Design review of a nanobody against a HicB-like antitoxin

The target is a HicB-like antitoxin domain protein from a bacterium of the Terrabacteria group, and the sequence used may be just one domain of it. The binder is a nanobody, with residues numbered sequentially along each chain rather than by an antibody scheme.

Target sequence: MRRFAVVLTPDLQDGGYVVTVPSLPGCVTEGDTVEEALANAKDAIALYLQYLNDKGEVPPLDPQSIVATVEVD

Starting nanobody: QVQLQESGGGLVAAGGSLRLSCAASGNFFFLLRMGWYRQAPGKERELVASITASGSTDYADSVKGRFTISRDNAKNTVYLAMASLKPEDTAVYYCAASRRPSGSSRGSSERGYHYWGQGTQVTVSS

In silico complex, binder last:
């Protein structure tokens, strides 16, 4: 079992959430609820990992991501 | 980020066949659920067929048994094979793509599709 950090950003125009996967560039999905967005993210990640495997590429290791905020003026 | 371009439309006699193609630009076609919509003059745009990233298909009742959606991930292309065409199939056909790889919780809603082509005209004469 591998873990991937995901970031859910509310879609203020269409509602729901856009999901990005920091360790997998271009892996983007969405859902109407947090639960649905996470389920769709699992599907997208699985497809992305299969794509990397089919190309003979090694998928990223679990990077133990840290989420932080910083202030700017 | 994803650009879609339809081709293969045209004029065809009733009972005839056409095959539409939709080429997708970009590196991540394999994550997309693809769909074909159509819009006849004066009517709302309607879903004709969809195909998930993994290849599962769904069809509008009006086209079941006559139309077949398929995809070729190596060519970044989705197809709509249309057979037994009827005058009521006359419409502009649009290729659409969703960032949701599997079936849509939004049903046939256009809001579940994020990228759209310019459309290709299909005209079926009597």

The site has two chemical characters. Target residues E30, D32, E36 and D43 form an acidic stretch running from a strand through a loop onto a helix. Beside it, helix residues A44, L47, Y48 and Y51 form a hydrophobic patch bordered by loop residues P25 and G26. In the starting binder, CDR1 residues F28, F30 and L31 cover that patch together with P101 of CDR3, while CDR3 meets the acidic stretch through R100, S102, S105, R106 and H114.

Every structure and outcome here is computed, and none is measured. Each candidate makes one or two swaps in the binder and is compared with the template, meaning the best design up to that point.

The first candidate combines R99F and S105R, both in CDR3. Predicted verdict: loss. In the template, R99 makes a backbone hydrogen bond to target T29, and S105 hydrogen bonds to target D32 and E36. The variant cannot be placed reliably on the target, so there are no new contacts to read and no way to divide the blame.

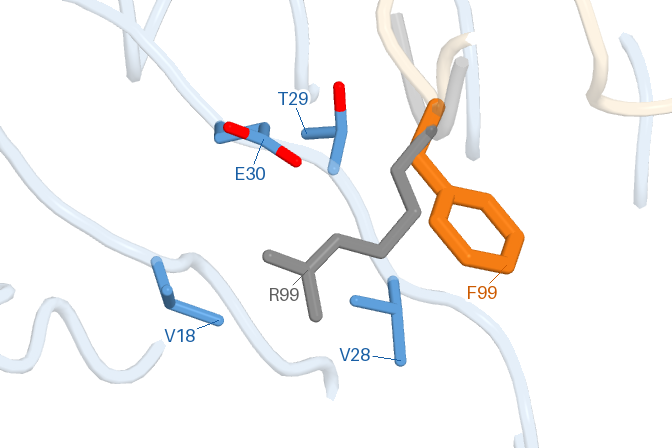
R99F beside target V18, V28, T29 and E30, with the old side chain in gray, the new one in orange and target residues in blue. Throughout, dashed lines are the polar contacts of just the one model drawn; the text goes by what most predictions agree on, which may be fewer bonds.

Adding L31F to the binder should make binding weaker. L31, in CDR1, rests against target A44 and L47, and with phenylalanine there the model finds no convincing arrangement of the complex. This swap stands alone, so the loss belongs to it. A likely reading is that the space against the helix fits a leucine but not a larger, rigid ring.

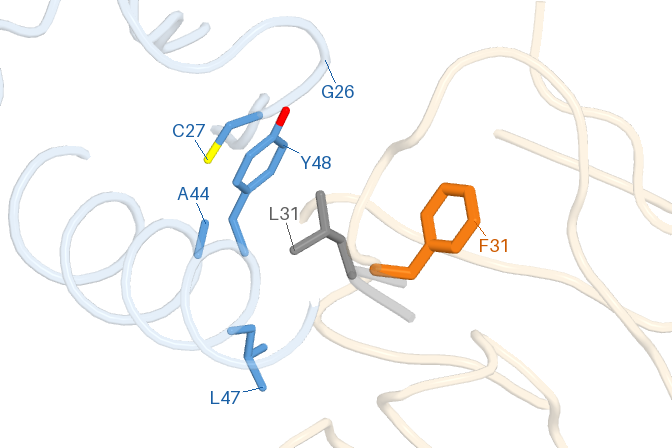
L31F with target G26, C27, A44, L47 and Y48.

As a variant of the template, T52S with H114N is predicted to be a stronger binder. Position 52, in CDR2, has no lasting contact with the target as either residue. In CDR3, H114 both leans on target E30 and hydrogen bonds to it, while the smaller asparagine keeps only the hydrogen bond. A compact donor seems sufficient there, but the contacts do not explain the gain. Both swaps enter the template.

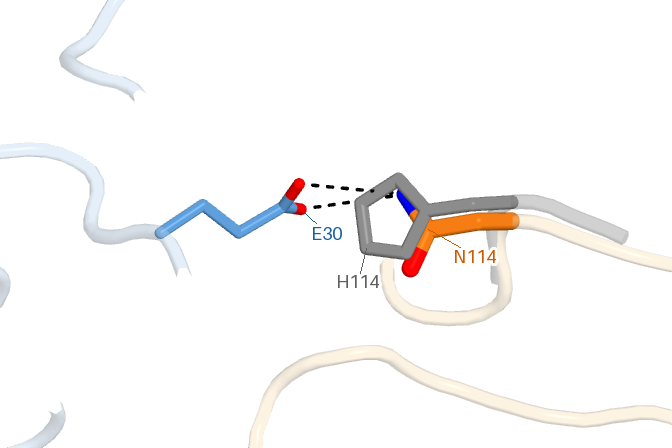
H114N next to target E30.

Honestly, the R99Y and R100V mutant looks like a step backward in the prediction. In the current template, R99 touches target V28 and forms a salt bridge with E30. Tyrosine keeps the backbone bond to T29 and lies along V28, T29 and E30, but carries no charge. Valine at 100 merely touches E30, giving up the arginine's salt bridges to E30, D32 and E36. Binder S105 also loses its bond to D32. Binder R106 finds new partners in target E30 and the G15 backbone, which apparently cannot make up for removing positive charge from such an acidic surface.

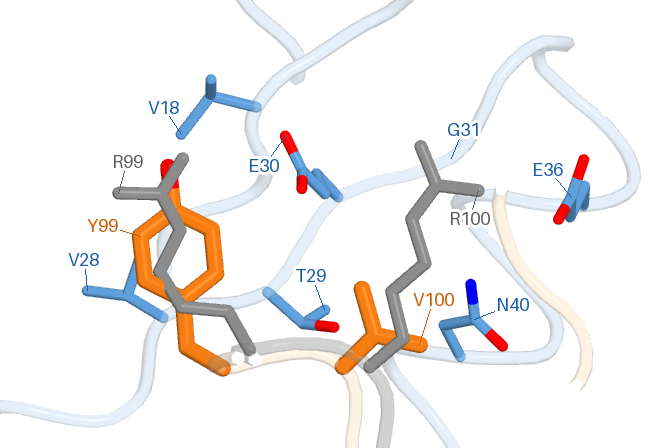
R100V and R99Y among target V28, T29, E30, G31 and E36.

Next come F28Q and S105K. Predicted verdict: neutral. F28 covers target P25, G26 and Y48, whereas glutamine reaches only G26. Lysine at 105 drops the serine's hydrogen bonds to D32 and E36 and finds no stable partner, despite its complementary charge. Binder S102 loses its bond to D43, and L31 picks up target C27. That so much is shed at no clear cost suggests F28 and S105 are not indispensable. The template is unchanged.

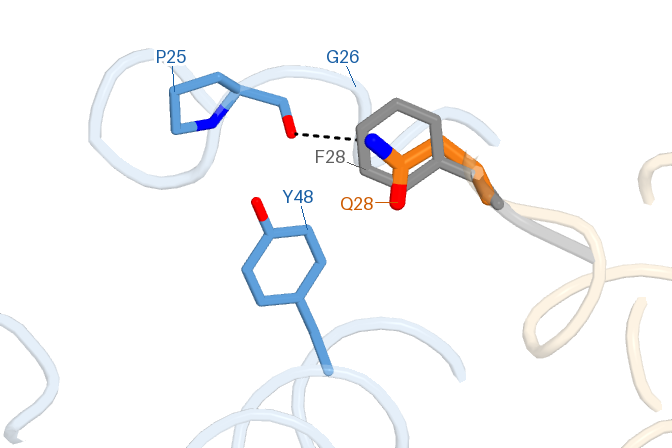
F28Q against target P25, G26 and Y48.

Putting P101L and S104Y into CDR3 is expected to weaken binding. P101 sits against target A44 and L47, and leucine keeps A44 but trades L47 for T29. Tyrosine at 104 replaces a hydrogen bond to E36 with simple contact. Binder R99 settles closer to T29 and E30, but S102 loses its bond to D43 and S105 its backbone bond to E36. The loop may have shifted, either from losing the proline's stiffness or from accommodating the added bulk.

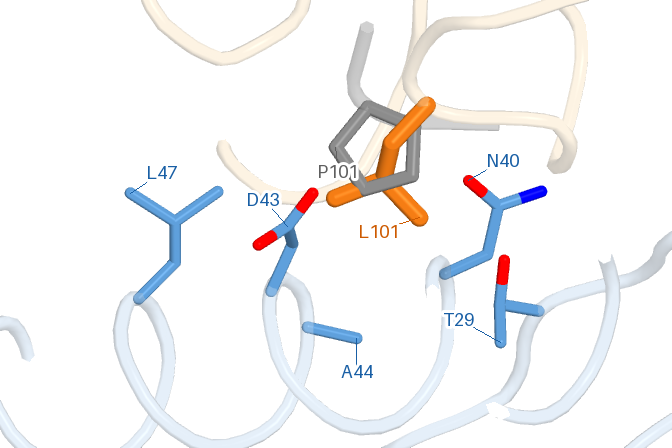
P101L with target T29, N40, D43, A44 and L47.

With S102Y alone, the template becomes a stronger binder in the model. The serine hydrogen bonds to target D43, while the tyrosine gives up that bond and lies across D43 and L47. This position is where the acidic stretch meets the hydrophobic patch, and covering the helix with a ring is plausibly worth more than a small polar contact that water could replace. Y102 is carried forward.

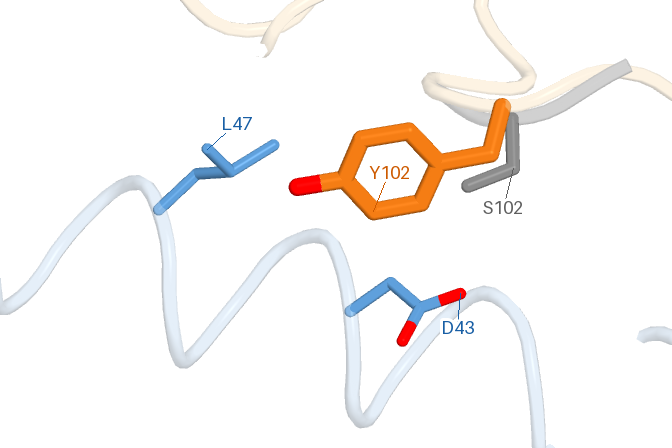
S102Y beside target D43 and L47.

The R99Q and S105R mutant looks like a large step backward for predicted binding. Glutamine retains the backbone bond to target T29 but loses the V28 contact and the E30 salt bridge. Arginine at 105 keeps a backbone bond to E36 but not the serine's bond to D32. Binder R106 also lets go of D32 and the D14 backbone. The loop's net charge is unchanged, which suggests that where an arginine sits matters more than simply having one nearby.

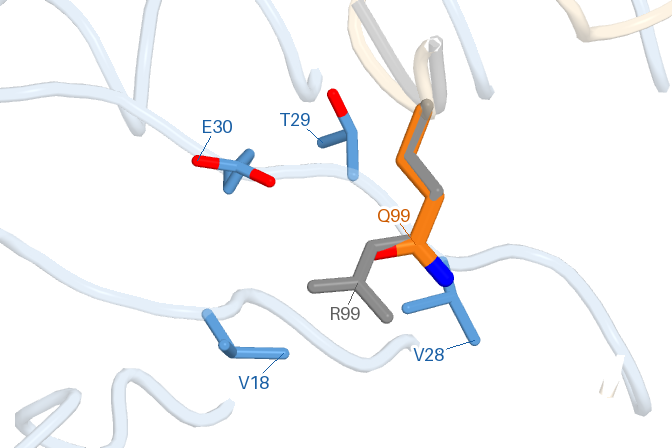
R99Q with target V18, V28, T29 and E30.

The following candidate pairs F28W with F30M in CDR1. Computed verdict: loss. Tryptophan stays on target G26 and Y48, reaches Y51 and hydrogen bonds to the P25 backbone. Methionine, however, touches only Y51, where F30 spans L47, Y48 and Y51. Thinner coverage of the helix is the likelier cause, though the swaps are not tested apart.

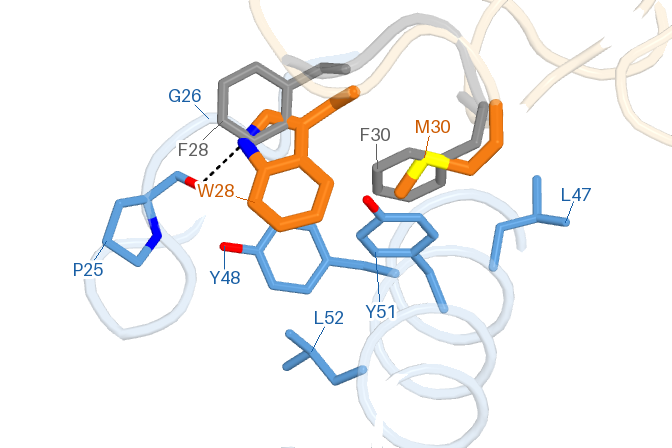
F28W and F30M over target P25, G26, L47, Y48 and Y51.

Adding A53I and R100Q should loosen binding, by the model's account. Position 53, in CDR2, touches target L47 as either alanine or isoleucine. Glutamine at 100 stays against E30 and hydrogen bonds to D32, but cannot form the arginine's salt bridges. The fit also shifts: binder P101 leaves A44 and L47, F28 moves from P25 toward Y51, and R99 draws closer to E30. Lost charge pairing could explain the result, as could isoleucine crowding the helix.

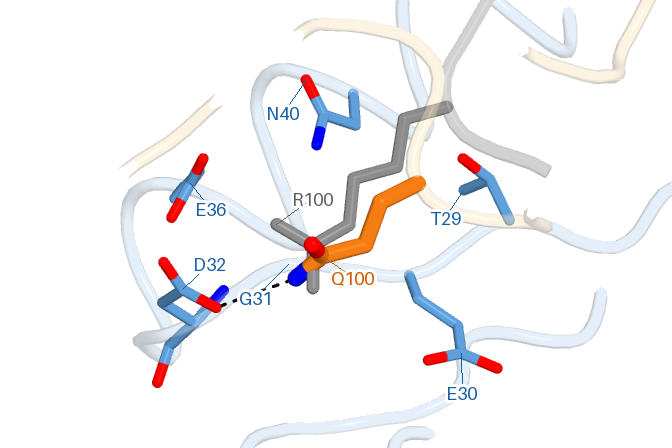
R100Q among target E30, G31, D32, E36 and N40.

The variant carrying F30L and R100D is predicted to be a much weaker binder than the template. No dependable complex emerges, so the reasoning rests on the old contacts. Aspartate would put a negative charge where R100 pairs with target E30, D32 and E36, and repulsion is the natural suspect. Leucine also removes the ring that covers L47, Y48 and Y51, so both halves of the interface are disturbed at once.

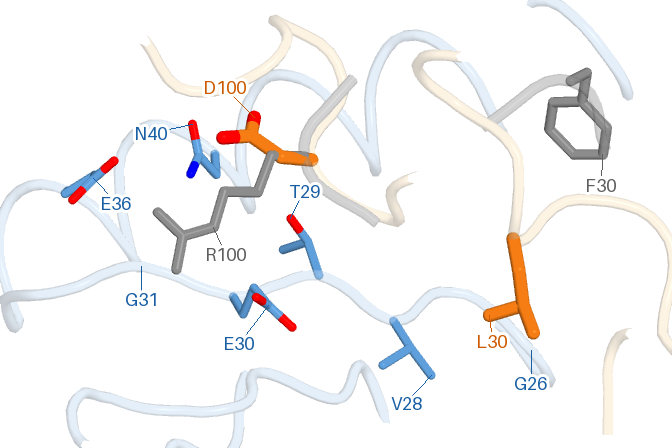
R100D and F30L, with the variant laid onto the earlier design's pose, near target G26, T29, E30, G31 and E36.

The F30Y mutant looks like a wash in the prediction. Tyrosine meets the same target residues as phenylalanine, L47, Y48 and Y51, and its hydroxyl finds no partner. Set beside the methionine and leucine candidates, this suggests the ring is what counts. The template keeps F30.

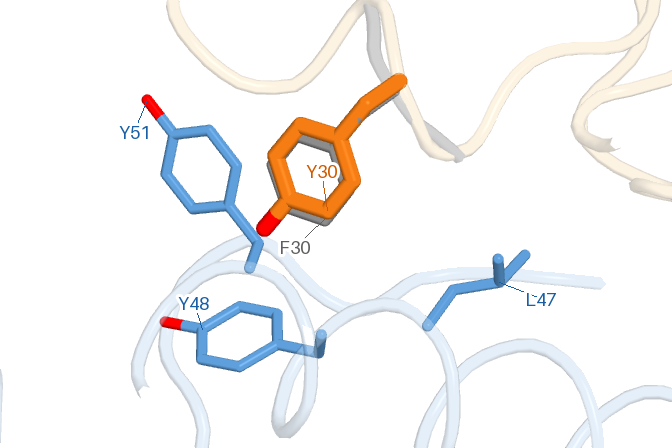
F30Y against target L47, Y48 and Y51.

Next are S104G and G107Y, both in CDR3. Predicted verdict: gain. Position 104 only grazes target E36 before and after, and position 107 has no regular contact either way. Binder Y102 even loses its touch on L47, so the contacts do not account for the improvement. Moving a flexible glycine within the loop might favor its bound shape, but that is conjecture. Both swaps join the template.

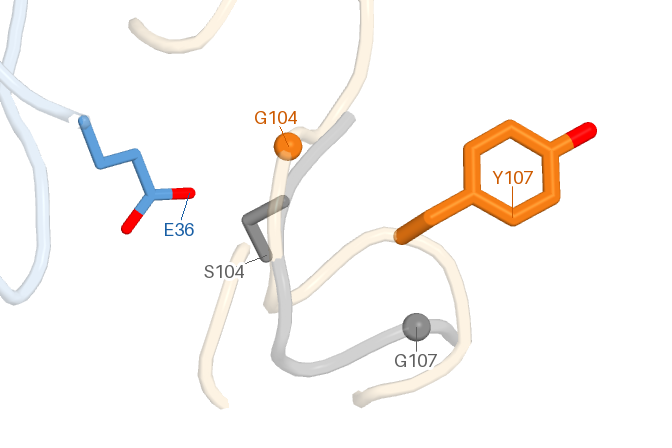
S104G and G107Y, with target E36.

Adding L32Y should make no real difference to predicted binding. Although it follows L31 in CDR1, position 32 does not engage the target as leucine or as tyrosine, so the ring seems to have nothing to work with. The template keeps L32.

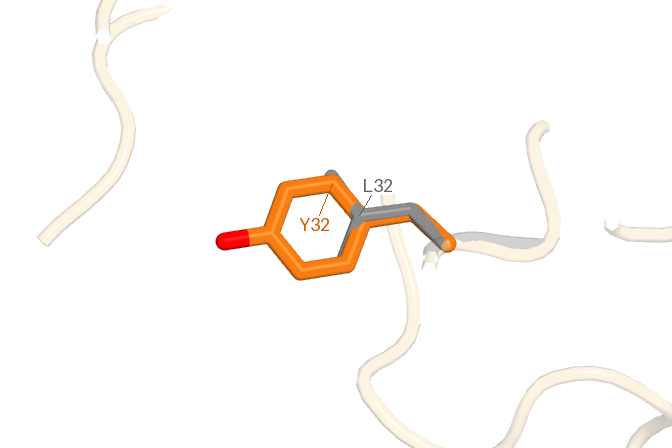
L32Y, with no target residue near enough to be drawn.

With S109T and Y113W, the design is modelled as a weaker binder than the template. Neither CDR3 position holds a contact with the target before or after, and binder Y102 actually regains L47. The contacts leave this loss unexplained, though bulkier side chains could be altering how the loop folds.

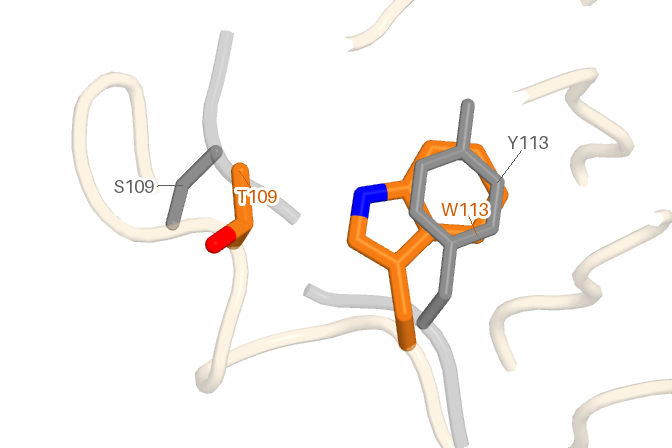
S109T and Y113W, with no target residue within drawing range.

The Y102S and R106G mutant looks like a major step backward in computed binding. Serine restores the hydrogen bond to target D43 but undoes a swap that helped on its own. Glycine removes R106's salt bridge to D32 and its hydrogen bond to the D14 backbone, and binder A53 loses touch with L47. Both swaps probably contribute, although R106G is never tested alone.

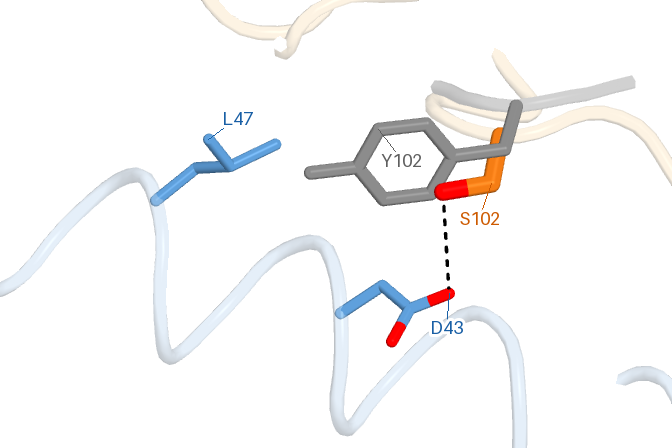
Y102S beside target D43 and L47.

The best design overall carries T52S, S102Y, S104G, G107Y and H114N. It is predicted to bind far better than the starting nanobody, with moderate confidence in the modelled interface.

Final nanobody: QVQLQESGGGLVAAGGSLRLSCAASGNFFFLLRMGWYRQAPGKERELVASISASGSTDYADSVKGRFTISRDNAKNTVYLAMASLKPEDTAVYYCAASRRPYGGSRYSSERGYNYWGQGTQVTVSS

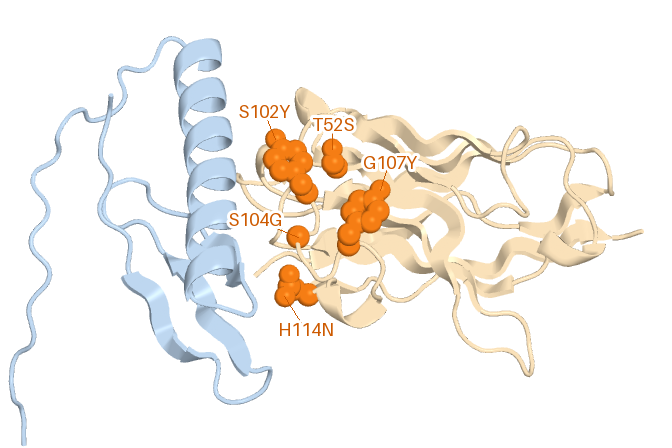
The whole final complex, with the target in pale blue, the binder in pale orange and side chains that differ from the start as orange spheres.

On the target's acidic side, the predictions favor well-placed arginines: binder R100 amid E30, D32 and E36, R99 along the strand at V28 to E30, and R106 between D32 and D14. Every candidate that replaces one of them fares worse, though always with a second swap present. Asparagine at 114 is enough to hydrogen bond to E30, and no candidate with a basic residue at 105 improves on its template.

On the hydrophobic side, they favor phenylalanine or tyrosine at binder position 30 over target L47, Y48 and Y51, with leucine at 31 and proline at 101 against A44 and L47. Tyrosine at 102, lying over D43, is the only gain traced to a single swap, while position 28 appears more forgiving. The pairing of G104 with Y107 is worth keeping even without a clear explanation. The changes to avoid are a neutral or acidic residue at 100, phenylalanine at 31, loss of the ring at 30, and added bulk at 109 and 113 together.